Minibinder variants against a LytTR-type domain

The target is an HTH LytTR-type domain-containing protein from Cytophagales, possibly a single domain of it. Its site consists of strands and adjoining loops bearing aromatic, aliphatic and polar side chains.

Target sequence: MKNFTSFTRSNISERTYNDSRNSISVQSMGRTIFLTPDVITFLEGEGNYTFIYTNTGKKYLVSKTLKSLAEQLNANFMRVHKSYLVNSDYIVERLEDDRMLKLSCGKEVAVSRRKIKEVSGILNHNSLRITA

Starting binder, 92 residues: GTPAASIEPISDSTYNFSYSYENDGGETWIGIFKNVDLDAFDEESVRRERRTQRRILRRFRADPRLYRLLRRFFRRFIRILRRRVRAALAAQ

Modelled complex:
Amino acid sequence: MKNFTSFTRSNISERTYNDSRNSISVQSMGRTIFLTPDVITFLEGEGNYTFIYTNTGKKYLVSKTLKSLAEQLNANFMRVHKSYLVNSDYIVERLEDDRMLKLSCGKEVAVSRRKIKEVSGILNHNSLRITA
Amino acid sequence: GTPAASIEPISDSTYNFSYSYENDGGETWIGIFKNVDLDAFDEESVRRERRTQRRILRRFRADPRLYRLLRRFFRRFIRILRRRVRAALAAQ
């Protein structure tokens, strides 16, 4: 039995029509905080909890599984490991033939063996596009 | 920001838990546990939750203030879960 309930807004926020289609909502101290995916560098799962790391220095610990959050995020986010979901926009270096990825924040994330081919394919495809 | 933590019953079986903390290095941690359904827990899932909480706490050993805040928060959470599970068993 999971202790995880569906994420439910307690109030209609002033941004009910929010155009951030891929935003995830988190609540803190009675407020709903919307995190746009572009500020999220990576997520790390721990049981029924997920750590969300951002480029602003704020870190979030939420009672949602990594799987549940991955379903709310866009294709920039790659599940490289059972415990890691990485925003490809923040990968600055590919190491050890894509067995490790270095992120802009300095974190090095292991890519599980079964994911290397898929991750390499995605990253090779992305390198064919002009990126900012 | 100022450290804050709350445990707020929404109903007999649903609680909101939250905390916020900024460490001495300027990193901000915000924890959000909305709409926790106490009736979704049984003895095994409470034990699993405790194990997960211990793993999380170990990550904060270098920050004693955050560690103690989270530890108190997690201990309170486990007590609430156990009380609910035991009450449900006694009602059967």
């Amino acid at each position: 039995m999971k202790n995880f309930t569906s994420f439910t807004r307690s109030n209609i926020s002033e941004r009910t029509y929010n155009d951030s289609r891929n935003s995830i909502s988190v609540q803190s101290m009675g407020r709903t905080i919307f995190l746009t995916p572009d500020v999220i560098t990576f997520l790390e799962g721990e049981g029924n909890y997920t750590f969300i790391y951002t480029n602003t220095g704020k870190k979030y610990l939420v009672s949602k599984t990594l799987k549940s959050l991955a379903e709310q995020l866009n294709a920039n986010f790659m599940r490289v490991h059972k415990s890691y979901l990485v925003n490809s926009d923040y990968i600055v270096e590919r190491l050890e033939d894509d067995r490790m990825l270095k992120l802009s924040c300095g974190k090095e994330v292991a890519v599980s063996r079964r994911k290397i081919k898929e991750v390499s394919g995605i990253l090779n495809h992305n390198s064919l596009r002009i990126t900012a | 920001g100022t450290p804050a933590a709350s445990i707020e019953p929404i109903s007999d079986s649903t609680y909101n838990f939250s905390y916020s903390y900024e460490n001495d290095g300027g990193e901000t941690w915000i924890g959000i546990f909305k709409n926790v359904d106490l009736d979704a827990f049984d003895e095994e899932s409470v034990r699993r939750e405790r194990r997960t909480q211990r793993r999380i706490l170990r990550r904060f050993r270098a920050d004693p203030r955050l560690y103690r805040l989270l530890r108190r928060f997690f201990r309170r959470f486990i007590r609430i879960l156990r009380r609910r599970v035991r009450a449900a068993l006694a009602a059967q």

All structures and changes in binding described here come from computation, not experiment. Each step modifies the best design so far and is compared with it. Substituted residues always belong to the binder, and the partners they contact belong to the target.

Problem 1. Gln53 in the first helix grazes target Tyr49, and Phe60 rests against Phe51. What do Gln53Leu and Phe60Met do?

Solution. The modelled interface improves greatly, and both are kept. Leu53 settles against Tyr49, Met60 retains Phe51, and binder Phe74 reaches Leu61. Leucine probably suits the aromatic ring better than polar glutamine, though either substitution could be responsible.

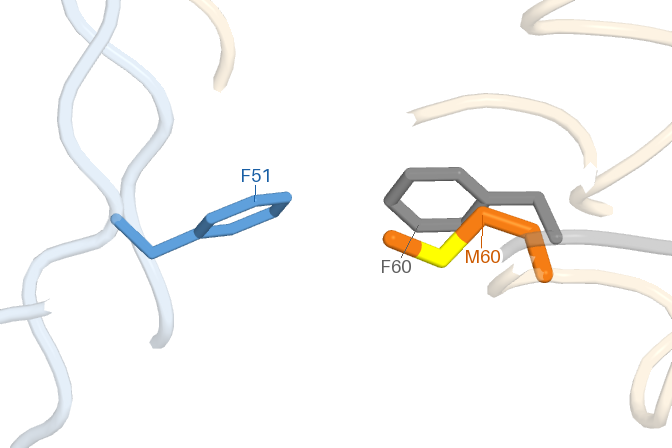
Phe60Met beside target Phe51, with the old side chain gray, the new one orange and the target blue. These views use one predicted model apiece and draw its polar contacts as dashes; the text follows the consensus of the predictions, so the two can differ.

Problem 2. Glu49 hydrogen-bonds to target Asn48 and Tyr49, while Phe77 skims Tyr49. How do Glu49Thr and Phe77Ile fare?

Solution. The variant ranks far worse. It cannot be placed reliably on the target, so no contacts explain why.

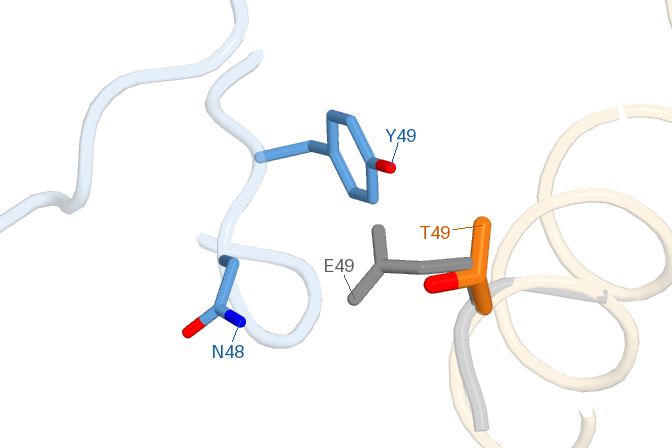
Glu49Thr with target Asn48 and Tyr49.

Problem 3. Phe33 lies against target Tyr49, Leu61 and Ser63, and Leu53 against Tyr49. What follows from Phe33Ile and Leu53Met?

Solution. The predicted effect is strongly negative. The isoleucine meets only Gln27, and Met53 hardly reaches Tyr49, suggesting a loss of nonpolar cover around that tyrosine.

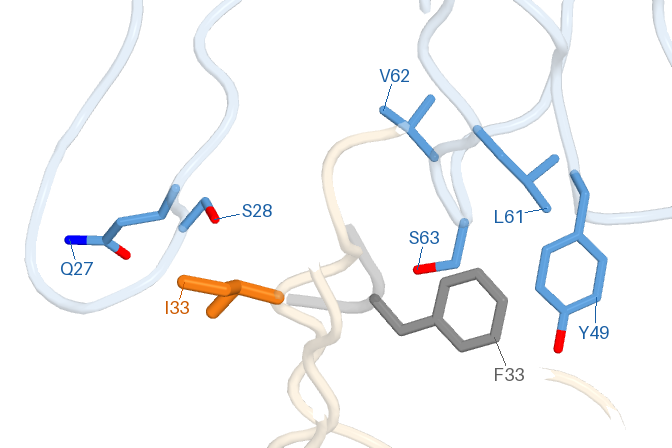
Phe33Ile with target Gln27, Tyr49, Leu61 and Ser63.

Problem 4. Ile32 touches target Val26 and Ser28 and pairs with the Leu61 and Ser63 backbone. Ile56 contacts Glu46, Tyr49, Phe51 and Leu61. What about Ile32Ala with Ile56Arg?

Solution. This ranks far worse and yields no dependable placement. A charge in the largely nonpolar patch is a plausible cause, but it is not tested alone.

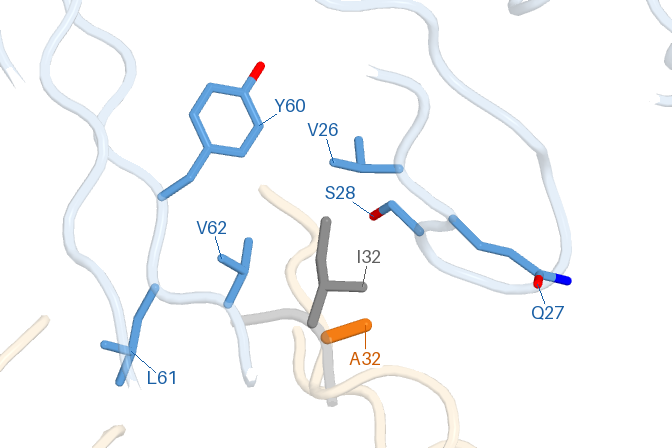
Ile32Ala, overlaid on the earlier pose, with target Val26, Ser28 and Leu61.

Problem 5. Glu49 hydrogen-bonds to target Asn48 and Tyr49, and Met60 touches Phe51. How do Glu49Ser and Met60Trp compare?

Solution. The modelled interface deteriorates sharply. Ser49 keeps Tyr49 but loses Asn48, while Trp60 still meets Phe51. Serine may be too short, or tryptophan too bulky.

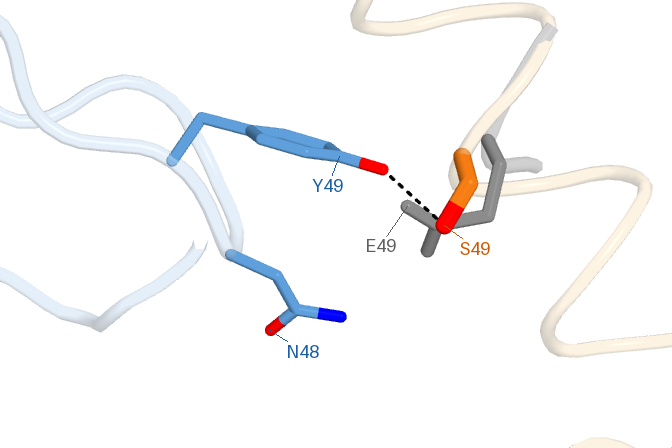
Glu49Ser beside target Asn48 and Tyr49.

Problem 6. Ala4 has no lasting partner, while Ile32 pairs with the backbone of target Leu61 and Ser63. What do Ala4Thr and Ile32Pro bring?

Solution. They are computed to be unfavorable. Thr4 grazes Met29. Pro32 touches Val26, Gln27 and Val62 but loses the backbone bonds, a likely cost since proline has no amide hydrogen for strand pairing.

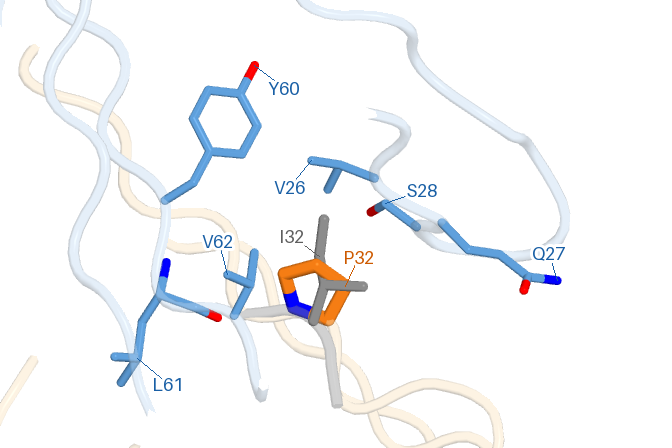
Ile32Pro with target Val26, Gln27, Leu61 and Val62.

Problem 7. Ile30 touches target Tyr60 and pairs with Lys59 and Leu61, while Leu53 meets Tyr49. What happens with Ile30Tyr and Leu53Val?

Solution. The design ranks worse. Tyr30 keeps those contacts and adds Lys58, but Val53 loses Tyr49, so the shorter helix side chain may be responsible.

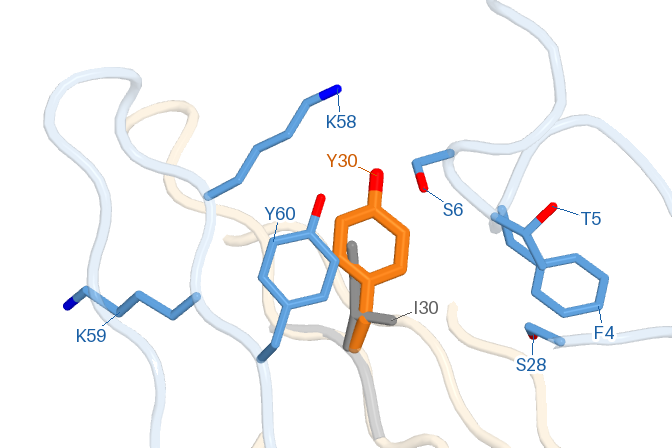
Ile30Tyr with target Lys58, Lys59 and Tyr60.

Problem 8. Ser6 brushes target Met29. Arg59 forms salt bridges with Glu44 and Glu46, hydrogen-bonds to Tyr53 and touches Phe51. How do Ser6Pro and Arg59Leu fare?

Solution. Their predicted effect is negative. Pro6 has no stable partner, and Leu59 keeps only Phe51. Losing the charge opposite the glutamates probably matters, though proline could also disturb its strand.

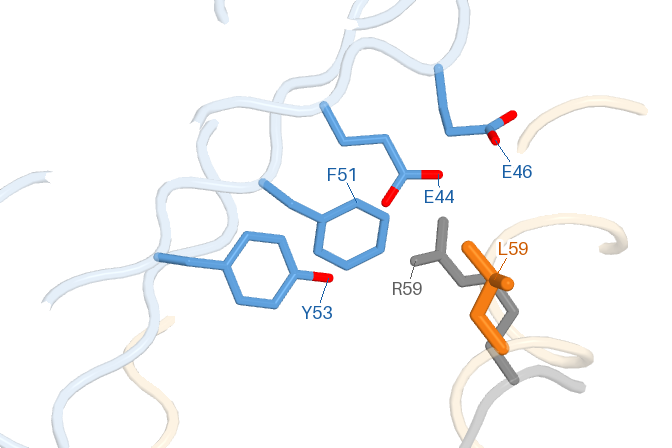
Arg59Leu with target Glu44, Glu46, Phe51 and Tyr53.

Problem 9. Neither Ala4 nor Tyr19 contacts the target consistently. What do Ala4Arg and Tyr19Phe do?

Solution. The variant ranks better, and both carry forward. Arg4 lies against target Met29, which Phe19 lightly touches. Together they may give this greasy loop residue more cover.

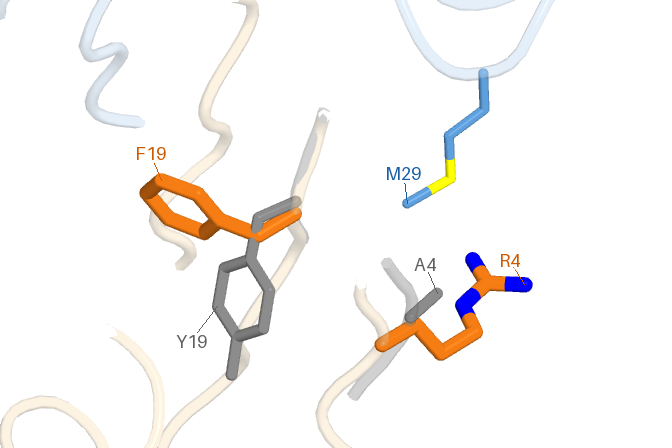
Tyr19Phe and Ala4Arg near target Met29.

Problem 10. Ile32 contacts target Val26, Gln27 and Ser28, and Lys34 hydrogen-bonds to Gln27 and Ser63. What follows from Ile32Ala and Lys34Asn?

Solution. The pair is computed to be favorable and is kept. Ala32 retains Val26 and the strand pairing, Asn34 bonds to the Gln27 backbone, and binder Ser6 and Ser18 engage Met29. Smaller side chains may let that loop approach. Alanine's acceptability here also points toward Ile56Arg as the trouble in step 4.

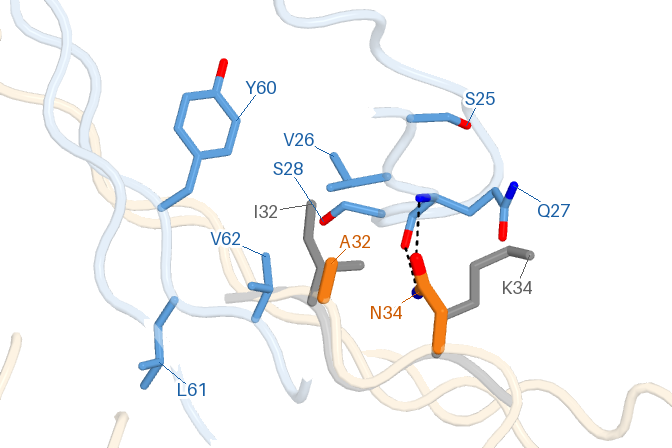
Ile32Ala and Lys34Asn with target Val26, Gln27 and Ser28.

Problem 11. Asn34 bonds to the target's Gln27 backbone, and Ile56 contacts Glu46, Tyr49, Phe51 and Leu61. What about Asn34Tyr with Ile56Trp?

Solution. The modelled interface deteriorates. Tyr34 loses that hydrogen bond, and Trp56 spreads toward Glu44 and Gly45 while leaving Leu61. The larger rings seem to fit less well.

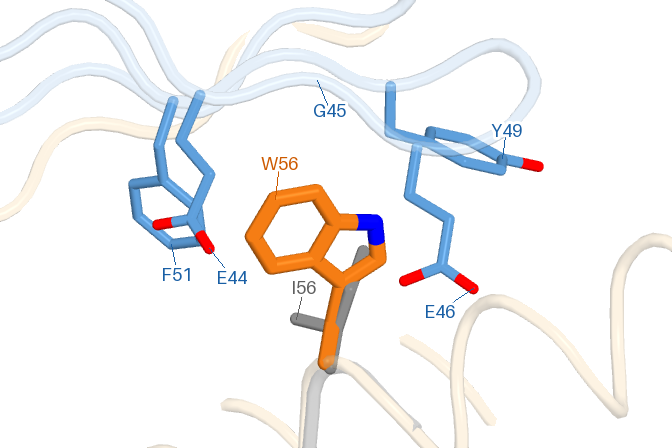
Ile56Trp with target Glu44, Glu46, Tyr49 and Phe51, the old binder overlaid on the new pose.

Problem 12. Ala32 touches target Val26, and Phe33 meets Tyr49, Leu61, Val62 and Ser63. How do Ala32Val and Phe33Ile compare?

Solution. They rank worse. Val32 adds Ser28 and Val62, but the isoleucine misses Leu61 and Val62, and binder Arg4 and Ser6 release Met29. As in step 3, isoleucine apparently lacks the ring's reach.

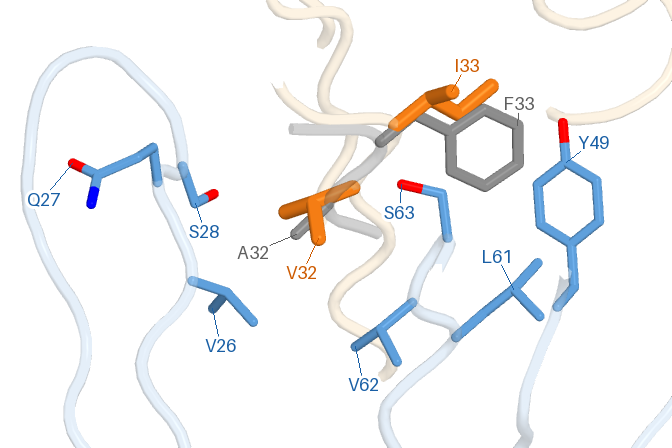
Ala32Val and Phe33Ile with target Val26, Tyr49, Leu61 and Val62.

Problem 13. Ala5 skims target Met29, and Trp29 rests against Phe51 and Lys59. What do Ala5Asp and Trp29Val bring?

Solution. The predicted effect is about neutral, and neither is kept. Asp5 still skims Met29, and Val29 retains only Lys59, so the large ring appears dispensable.

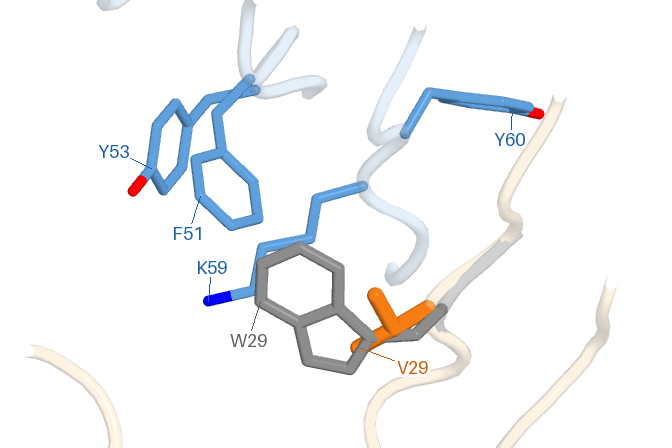
Trp29Val with target Phe51, Tyr53 and Lys59.

Problem 14. Ser6 contacts target Met29, and the Gly31 backbone bonds to Ser28. What happens with Ser6Val and Gly31Tyr?

Solution. The change is computed to be unfavorable. Val6 keeps Met29 and Tyr31 reaches Leu61, but binder positions 19 and 31 lose their bonds to Ser28. A ring in place of glycine may prevent close approach.

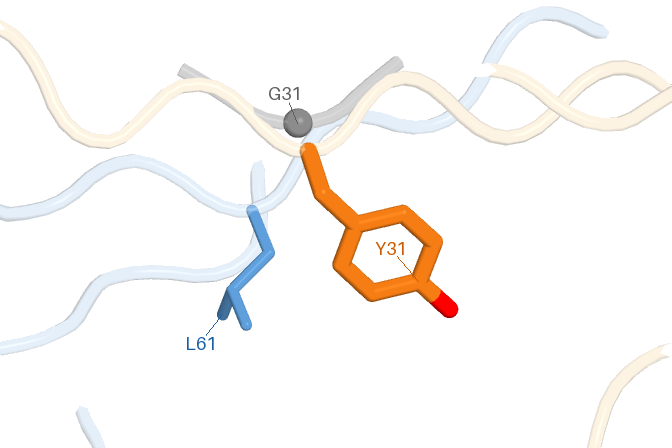
Gly31Tyr beside target Leu61.

Problem 15. Ile30 touches target Ile33 and Tyr60, while binder Phe33 meets Tyr49, Leu61, Val62 and Ser63. How do Ile30Val and Phe33Glu fare?

Solution. The modelled interface deteriorates greatly. Val30 loses target Ile33. Glu33 hydrogen-bonds to Tyr49 but abandons Leu61 and Val62, a nonpolar surface that probably suits a carboxylate poorly.

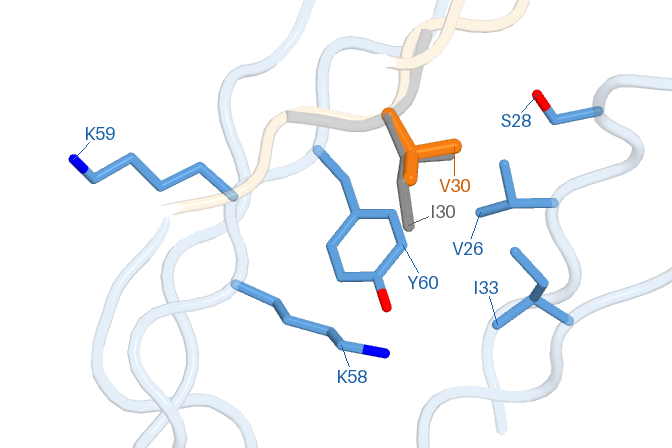
Ile30Val with target Ile33, Lys59 and Tyr60.

Problem 16. Arg4 lies against target Met29, while Ser18 touches Ser28 and bonds to the Met29 backbone. What follows from Arg4Ser and Ser18Gly?

Solution. The variant ranks about the same and is not adopted. Both new residues make only glancing contact, while binder Phe19 gains Leu61. The lost contacts may be minor, or offset by this gain.

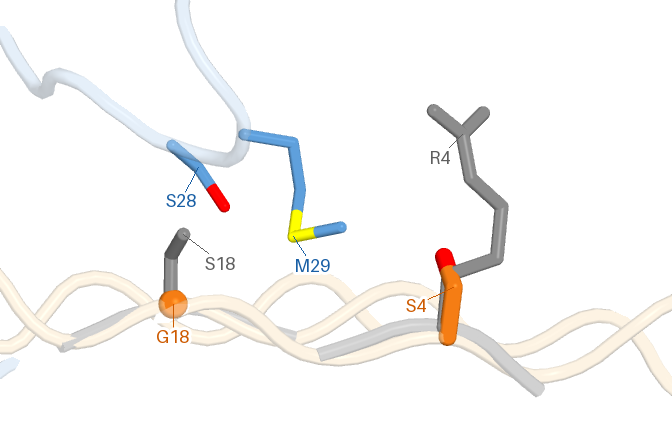
Ser18Gly and Arg4Ser with target Ser28 and Met29, the old binder overlaid on the new pose.

Problem 17. Trp29 contacts target Phe51 and Lys59, while Ala32 touches Val26 and pairs with Leu61 and Ser63. What do Trp29Glu and Ala32Ile do?

Solution. The predicted effect is strongly negative. The binder shifts, Glu29 forms a salt bridge with Lys58, and Ile32 keeps only the Ser63 bond. Since earlier designs accommodate Ile32, the new charge may be pulling the strand out of alignment.

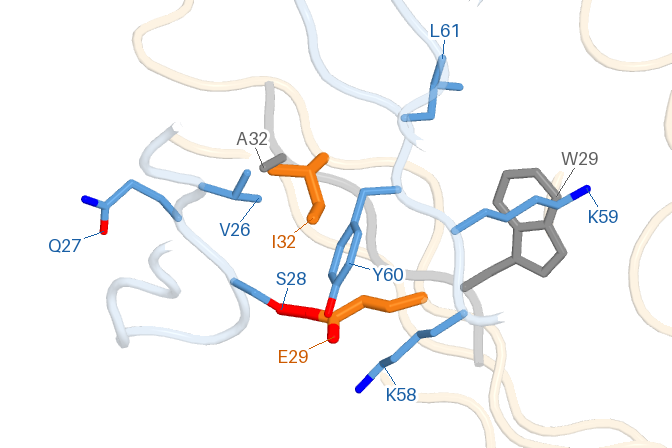
Trp29Glu and Ala32Ile with target Val26, Lys58, Lys59 and Leu61.

Problem 18. Ser18 and Asn34 bond to the target backbone at Met29 and Gln27, respectively. What about Ser18His with Asn34Leu?

Solution. This ranks worse. His18 now bonds to Gln27, Leu34 rests against Val26 and Gln27, and binder Arg4 and Ser6 lose Met29. Leucine cannot supply asparagine's side-chain hydrogen bond, which may contribute.

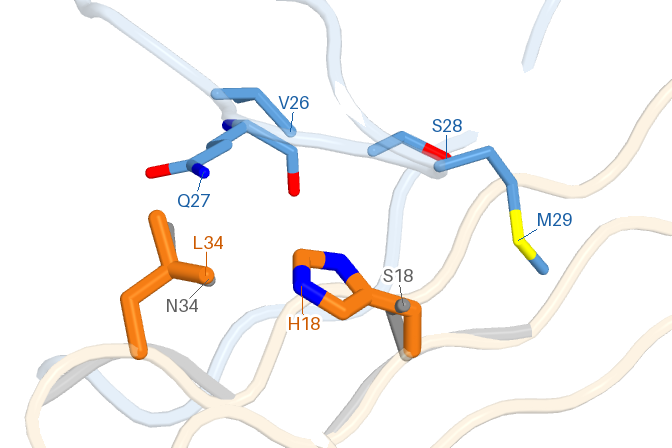
Asn34Leu and Ser18His with target Val26 through Met29, the old binder overlaid on the new pose.

Problem 19. Ser6 touches target Met29, and Ile30 touches target Ile33 and Tyr60. How do Ser6Phe and Ile30His compare?

Solution. The ranking is essentially unchanged, and neither is kept. Phe6 adds target Gly30. His30 loses target Ile33 but preserves Tyr60 and the backbone pairing, which may matter more here than side-chain identity.

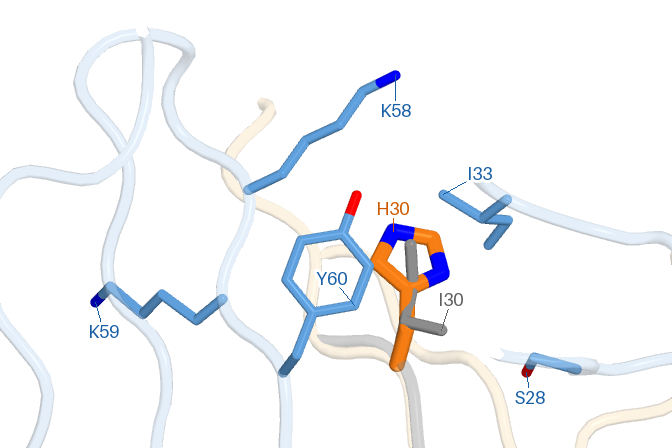
Ile30His with target Ile33, Lys59 and Tyr60.

The best design overall comes from step 10 and carries Ala4Arg, Tyr19Phe, Ile32Ala, Lys34Asn, Gln53Leu and Phe60Met. It ranks far better than the start, and its interface is predicted with confidence.

Final sequence: GTPRASIEPISDSTYNFSFSYENDGGETWIGAFNNVDLDAFDEESVRRERRTLRRILRRMRADPRLYRLLRRFFRRFIRILRRRVRAALAAQ

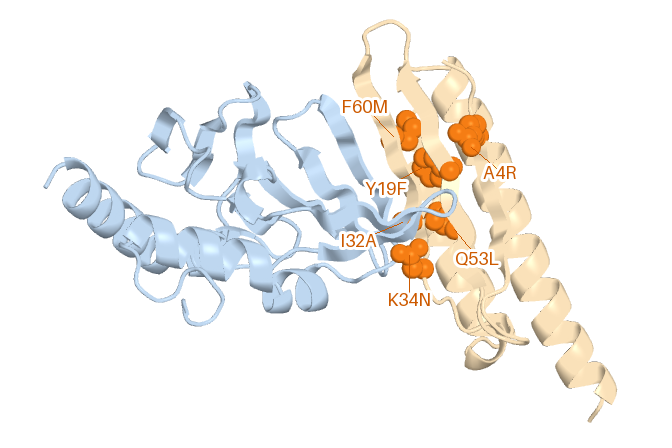
The final complex, with the target pale blue, the binder pale orange and side chains that differ from the start as orange spheres.

Because substitutions come in pairs, preferences at single positions remain inferences. The predictions favor a binder strand whose positions 28, 30 and 32 pair with the backbone of target Lys59, Leu61 and Ser63, with glycine at 31, and alanine at 32 together with a hydrogen-bonding asparagine at 34. They favor nonpolar cover over target Tyr49, Phe51 and Leu61, supplied by the binder's aromatic Phe33 and medium-sized Leu53, Ile56 and Met60. Around that patch, binder Arg59 complements target Glu44 and Glu46, and binder Glu49 reaches Asn48 and Tyr49. The binder's contacts with Met29 appear more forgiving.

Designs are predicted to do best when they avoid proline in the pairing strand, new charges at binder positions 29, 33 and 56, bulky rings at 31, 34 and 56, tryptophan at 60, and shorter side chains at 33, 49, 53 and 59.